A histidine, flanked in the sequence by a proline and a valine, lies amid the site considered here on pseudoazurin, a blue copper electron carrier from Hyphomicrobiales. All structures and binding effects described below are model predictions, not experimental findings.

The target sequence is: MLNKGAAGAMVFEPSFTKIAPGDTITFVPTDKSHNVEAFKGLIPEGATQFKSKPNEQVQIKFDAPGAYVIKCTPHVAMGMVALVQVGDAPANLEAIKTAELPNMVRKRLDADIAKITQ

The starting design, a 92-residue minibinder, is: SRLYYLYEFYKYYKENPEYYYRDLLLYAITYLFNNDNDEEVLKEFGKEVKKAPSWYQKKFKKFMKKIKKIKKKKSEKEFEELFEEILKTFPV

Predicted structure:
Amino acid sequence: MLNKGAAGAMVFEPSFTKIAPGDTITFVPTDKSHNVEAFKGLIPEGATQFKSKPNEQVQIKFDAPGAYVIKCTPHVAMGMVALVQVGDAPANLEAIKTAELPNMVRKRLDADIAKITQ
Amino acid sequence: SRLYYLYEFYKYYKENPEYYYRDLLLYAITYLFNNDNDEEVLKEFGKEVKKAPSWYQKKFKKFMKKIKKIKKKKSEKEFEELFEEILKTFPV
């Protein structure tokens, strides 16, 4: 979690990750003020919701297959989102493609969506 | 919708105030650079800034002038330099 990265201001790096069901991701608070939260409504059906405390390193296990939009709670409007593909052919991808989102989120998320593999 | 994210920002920093003024300024410049004329959101920034100490209000006004020029140029490079300047030099 970064105040600035290769893609600009307020970023997760990498912003896109593909993993298998049951794998874990460690979210590292490299810069202060950030957290990690599952973007409600933009995670797979049956997926566990999560929200970390500020500056907390967390390990998140991704059991439900699909696409997960991850956000930093206070920095969403600045485009601080990530995309996790769990397994192949995420069933909820269309919902993510069509969601009404802030301009910077839509732009960054669409770049991540282009990396999705079926 | 657009005020929802600003409200979430305020709520988060209510319990974590250490970086509030720096990040409020970063939010404001980022919002202006990436969005067209949302007067409602800009009014909310103004209300919050008015509650701040006078040194912050002066700095906020100075940076708002800078970001308006950078937005006119659509210079992503100058925006990133301004963002980094705030990160490096803004008191916490």

Initially, binder helices 1 and 2 cover the target around that histidine, His75, reaching Ser33, Pro74 and Met78, while helix 5 lies against the target's Lys4, Ala9 and Met10. Each mutant is built on and compared with the current lead, at first the starting design.

Assuming the binder acquires K11D, F60Y and P91N, the complex is predicted to be about as stable as before. None of these positions, in helix 1, helix 4 and a loop, holds a steady target contact before or after. The pose shifts, bringing binder Glu8 into a salt bridge with target Lys51, but the edits are not kept.

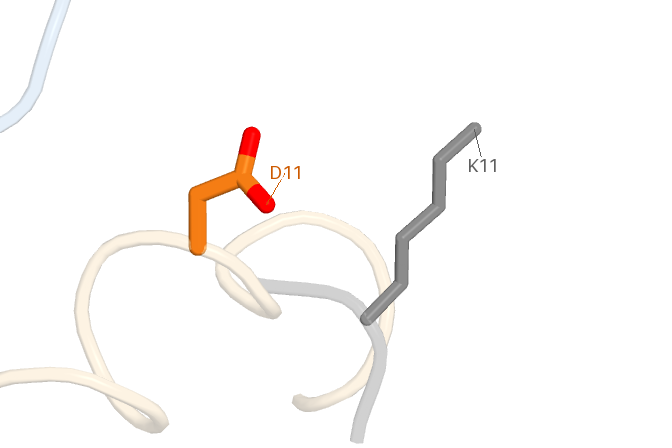
K11D, with the old binder laid onto the new pose, the old side chain gray and the new orange; target residues, blue in close-ups, are here too distant to draw. Throughout, dashed lines are the polar contacts of just the one model drawn; some don't hold up in repeat predictions, and the text doesn't count them.

It seems that Y12F, E80D and F83L, placed in the current lead, are favorable to predicted binding. In helix 1, Phe12 forfeits a hydrogen bond to the target's Ser33 backbone but stays against its Pro54 and Pro74. In helix 5, Asp80 turns packing against target Lys4 into a salt bridge, and Leu83 trades target Met10 for Lys4 while keeping Ala9. All three carry forward, their contributions unresolved.

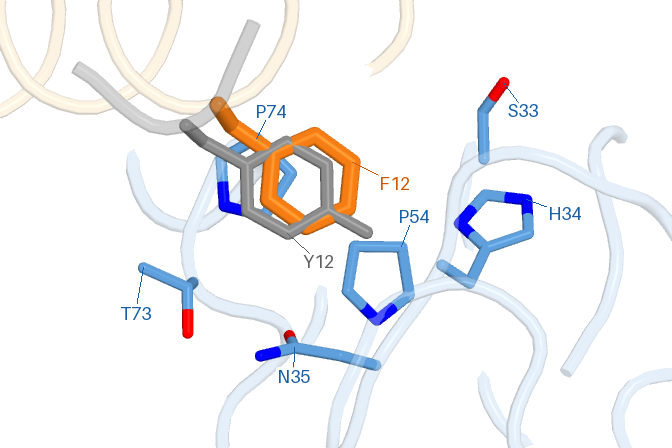
Y12F beside target Ser33, Pro54 and Pro74.

Consider F12M, R22N and T30L. Relative to the current lead, predicted affinity is greatly lowered. Beforehand, binder Phe12 rests on the two target prolines, while in helix 2 Arg22 grazes target Asn3 and Thr30 meets target Met78. The mutant cannot be placed reliably, so no new contacts explain the loss.

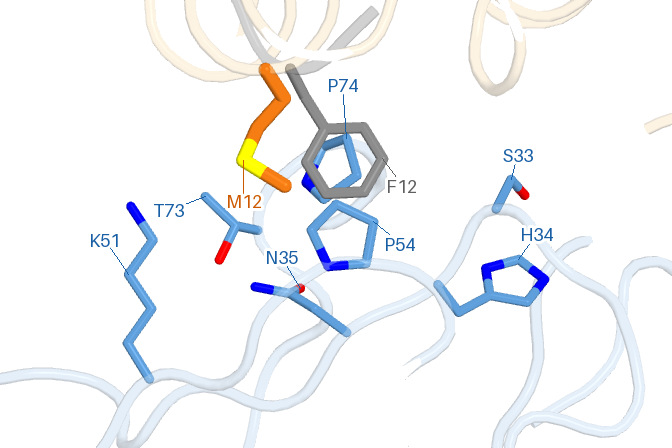
F12M with target Ser33, Pro54 and Pro74.

If the binder acquires Y13H and Y21H, the modelled complex becomes more stable, and both edits are kept. The smaller His13 gives up a hydrogen bond to target His75 and only brushes Pro74; binder position 21 makes no steady contact either way. The benefit may be indirect, since binder Tyr19 gains a hydrogen bond to target Asn55 and binder Tyr5 reaches target Phe39.

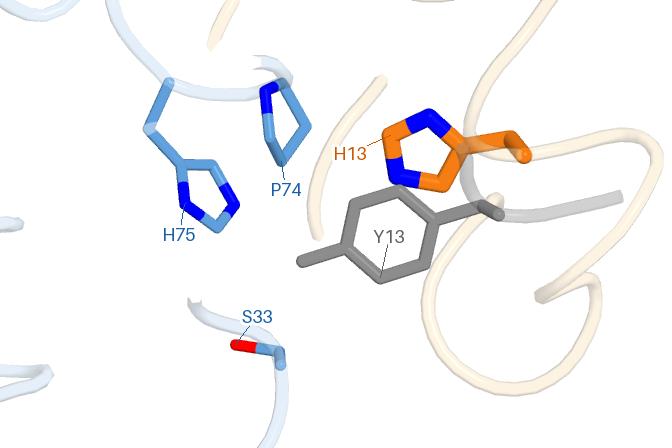
Y13H near target Ser33, Pro74 and His75.

Placed in the current lead, Y10F, K11D and L83F appear unfavorable to computed binding. Neither helix 1 position engages the target steadily. Phe83 reaches beyond target Ala9 to Met10 and Met78, yet binder Tyr19 loses its bond to target Asn55, so wider packing need not mean a better fit.

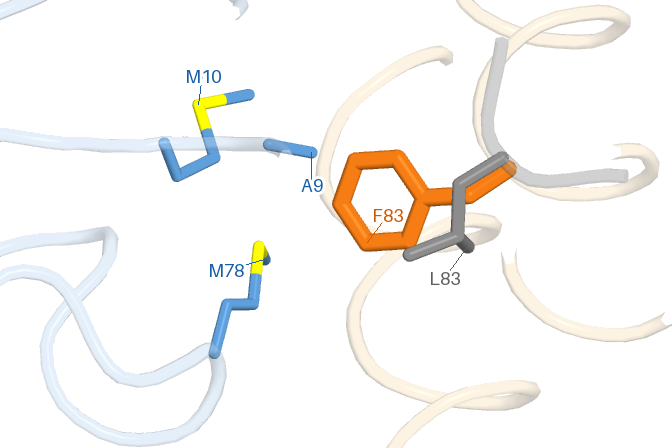
L83F with target Ala9, Met10 and Met78.

Consider E8K and E76D, which together lower the predicted affinity. Binder position 8 reverses charge and loses its faint contact with target Lys51 and Thr73, while Asp76 preserves the salt bridge to target Lys107. Repulsion between lysines may contribute, as may the renewed loss of binder Tyr19's hydrogen bond.

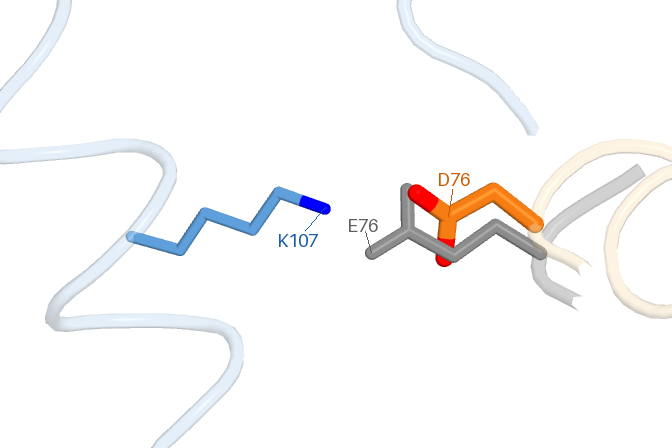
E76D beside target Lys107.

Assuming the binder takes on N34S and E76Y, the complex is expected to be about as stable as before. Ser34, in helix 2, retains a backbone hydrogen bond to target Asn103 but leaves Met104. Tyr76 lies against target Lys107, perhaps compensating for the lost salt bridge. The current lead stands.

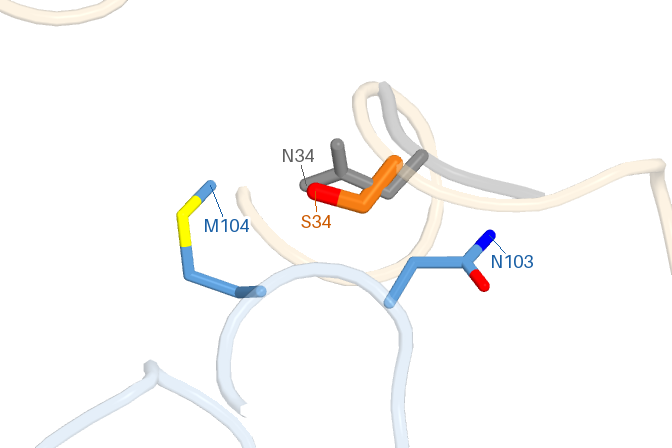
N34S with target Asn103 and Met104.

It seems that T30S and N34I are unfavorable to modelled binding. Of threonine's light contacts, Ser30 keeps only target Met78, and Ile34 touches target Asn103 without the backbone hydrogen bond. Since serine at binder position 34 keeps that bond and is tolerated, its loss is a plausible cause.

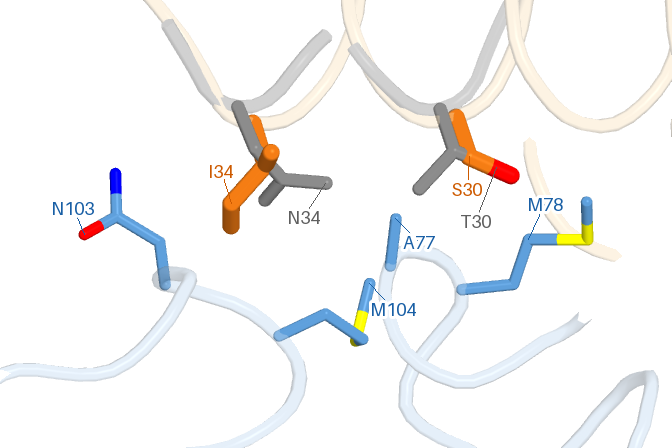
N34I and T30S among target Ala77, Met78, Asn103 and Met104.

Take F9V and F12Y. Against the current lead, computed affinity falls. Tyr12 hydrogen bonds to the target backbone at Ser33 and Asn35, but Val9 meets target Pro74 instead of Met78, and binder Tyr27 also leaves that methionine. Uncovering this hydrophobic side chain may outweigh the new bonds.

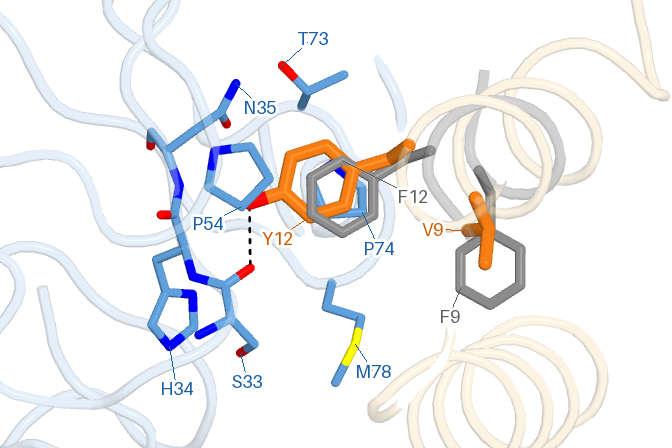
F12Y and F9V with target Ser33, Asn35, Pro74 and Met78.

Should the binder acquire Y19Q and D23N in helix 2, the complex is predicted to be far less stable. Tyr19 lies against target Lys32 and Ser33 and bonds to Asn55, whereas glutamine offers only a bond to Ser33. Neutral Asn23 loses aspartate's hydrogen bond to target His75. The salt bridge to target Lys107 also disappears, suggesting a wider loosening.

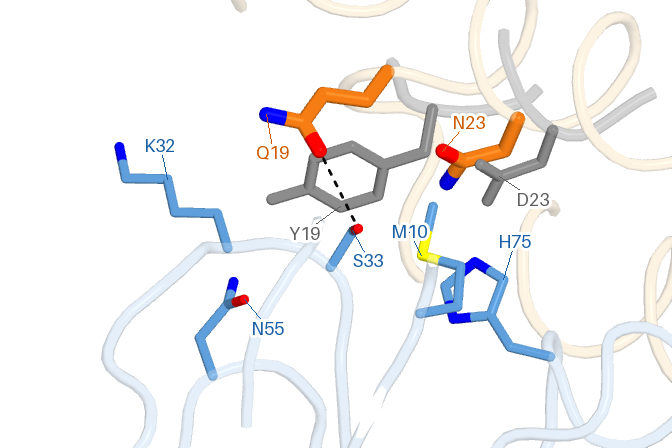
Y19Q and D23N with target Lys32, Ser33, Asn55 and His75.

In the current lead, Y31E and D38P seem favorable to predicted binding, and both carry forward. Glu31, in helix 2, just grazes target Ala77, where tyrosine has no steady contact; position 38, in helix 3, has none before or after. The contacts do not explain this gain.

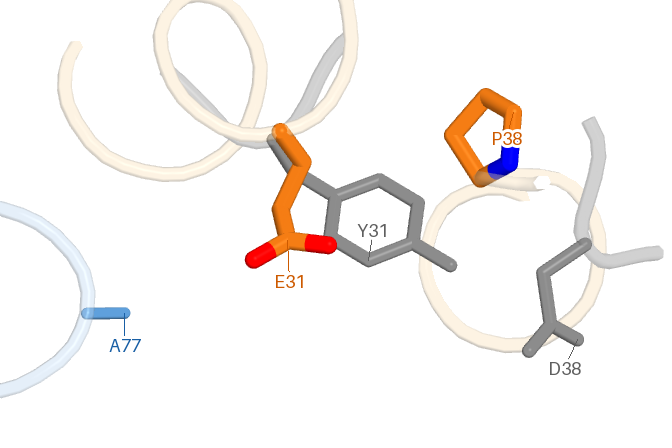
Y31E and D38P with target Ala77.

Consider E8D, Y27W and E31R. Modelled affinity drops sharply. Asp8 gains a salt bridge to target Lys71, Trp27 covers target Ala77 and Met78 as tyrosine does, and Arg31 loses the slight contact with Ala77. Binder Asn34 no longer bonds to target Asn103, possibly because the bulkier side chains disturb helix 2.

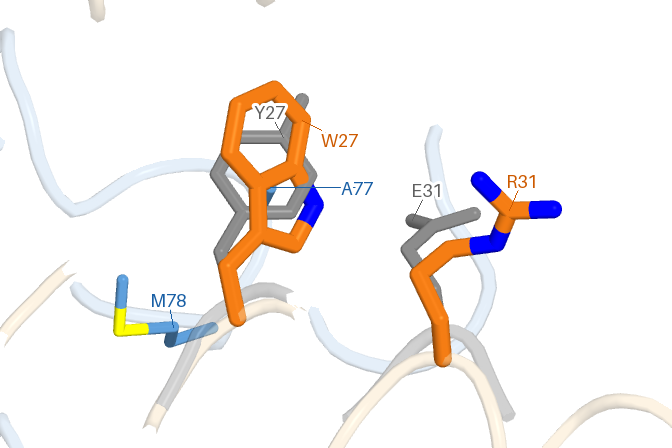
Y27W and E31R with target Ala77 and Met78.

Assuming the binder acquires L32V and L83F, the computed complex is less stable. Position 32, in helix 2, stays without steady contact, while Phe83 adds target Met10 to Ala9. A second setback with phenylalanine suggests that leucine fits better here, although neither mutant isolates the edit.

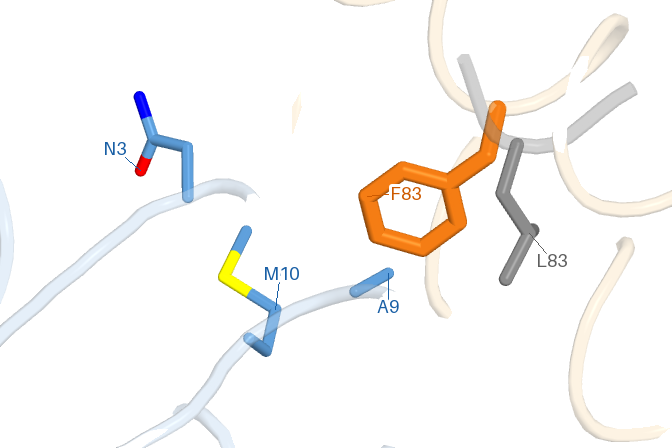
L83F with target Asn3, Ala9 and Met10.

It seems that Y5L and N35L are largely inconsequential for predicted binding, and neither is kept. Leu5, in helix 1, loses target Phe39 but retains Val76 and Pro102, which may be sufficient hydrophobic contact. The binder's loop residue 35 gives up only a marginal approach to target Asn103.

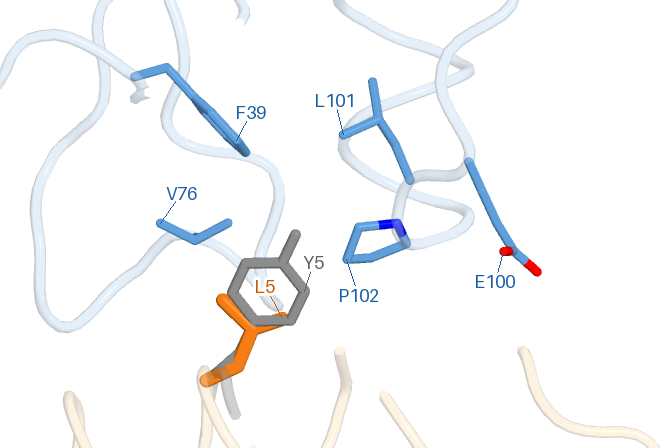
Y5L with target Phe39, Val76 and Pro102.

Take L83I and V92Y. Expected affinity is greatly lowered relative to the current lead. Ile83 keeps target Ala9 and adds Lys4, while the binder's terminal residue loses a glancing contact with target Lys32. These small changes hardly explain the result, though β-branched isoleucine may suit helix 5 poorly.

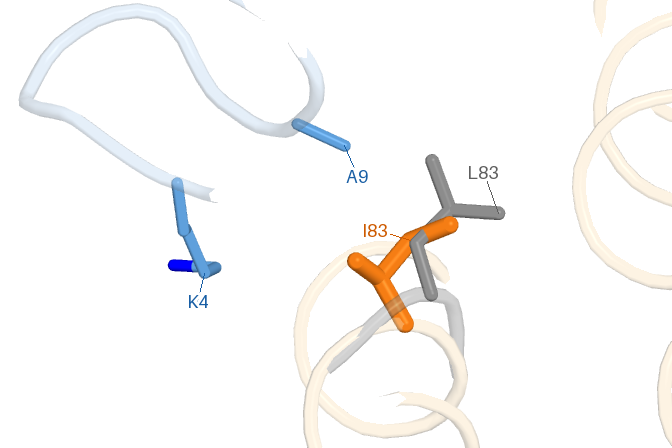
L83I beside target Lys4 and Ala9.

If the binder acquires F12M, L26F and L87S, the modelled complex is far less stable. Met12 still meets the two target prolines, and Phe26, like leucine, covers target Met10 and Met78. However, the small, polar Ser87 abandons target Asn3, and binder Tyr19 loses its bond to target Asn55; either loss may matter.

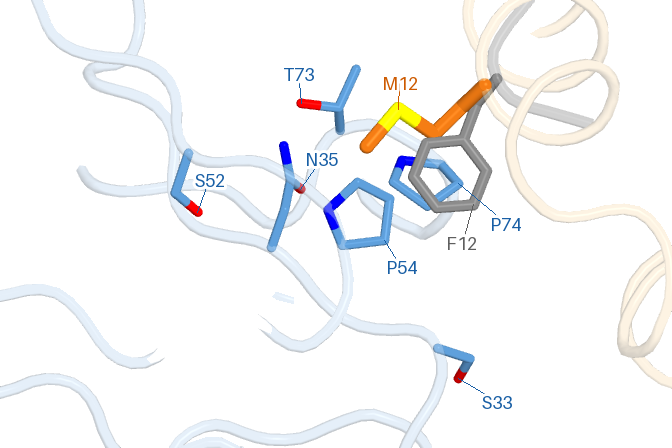
F12M with target Pro54, Thr73 and Pro74.

Placed in the current lead, F12Y, F45V and E84D appear favorable to predicted binding, and are kept. Tyr12 adds a hydrogen bond to the target's Ser33 backbone while staying on both prolines. Val45, in helix 3, remains without steady contact, Asp84 preserves the salt bridge to target Lys4, and binder Asn35 gains a bond to the target's Asn103 backbone. The hydroxyl may help here, but earlier mutants show that it is neither required nor sufficient for a gain.

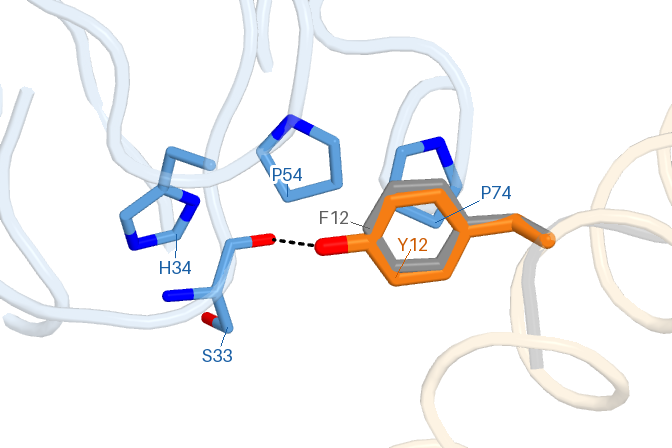
F12Y with target Ser33, His34, Pro54 and Pro74.

This last mutant is the best design overall, predicted to bind far better than the start. Its sequence is: SRLYYLYEFYKYHKENPEYYHRDLLLYAITELFNNDNPEEVLKEVGKEVKKAPSWYQKKFKKFMKKIKKIKKKKSEKEFDELLDEILKTFPV

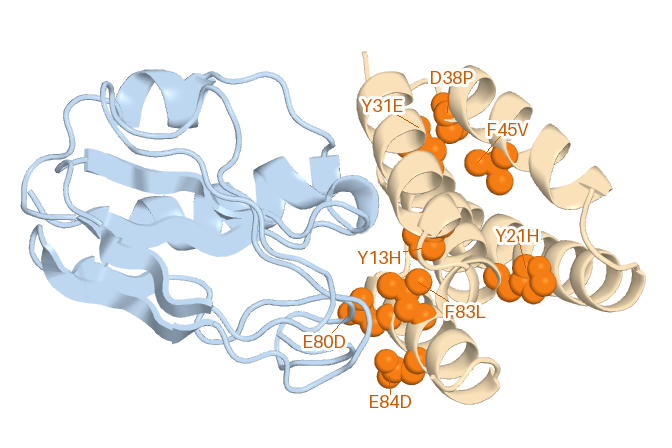
The final complex, with the target pale blue, the binder pale orange and side chains that differ from the start as orange spheres.

The predictions favor a binder with an aromatic ring at position 12 against target Pro54 and Pro74, Tyr19 reaching target Asn55, and Asp23 bonded to target His75. They also favor hydrophobic cover for target Met10, Ala77 and Met78, supplied by binder Leu26 and Tyr27, and a backbone hydrogen bond from binder position 34 to target Asn103. On helix 5, the preferred design places leucines 83 and 87 against target Ala9 and Asn3, and an acid at 84 beside target Lys4. Binder positions 5 and 76 are more permissive, accepting leucine and tyrosine respectively.

The predictions disfavor mutants with valine at binder position 9, methionine at 12, amides at 19 and 23, tryptophan at 27, isoleucine at 34, phenylalanine or isoleucine at 83, or serine at 87. Because every edit is tested alongside others, each of these preferences remains an inference.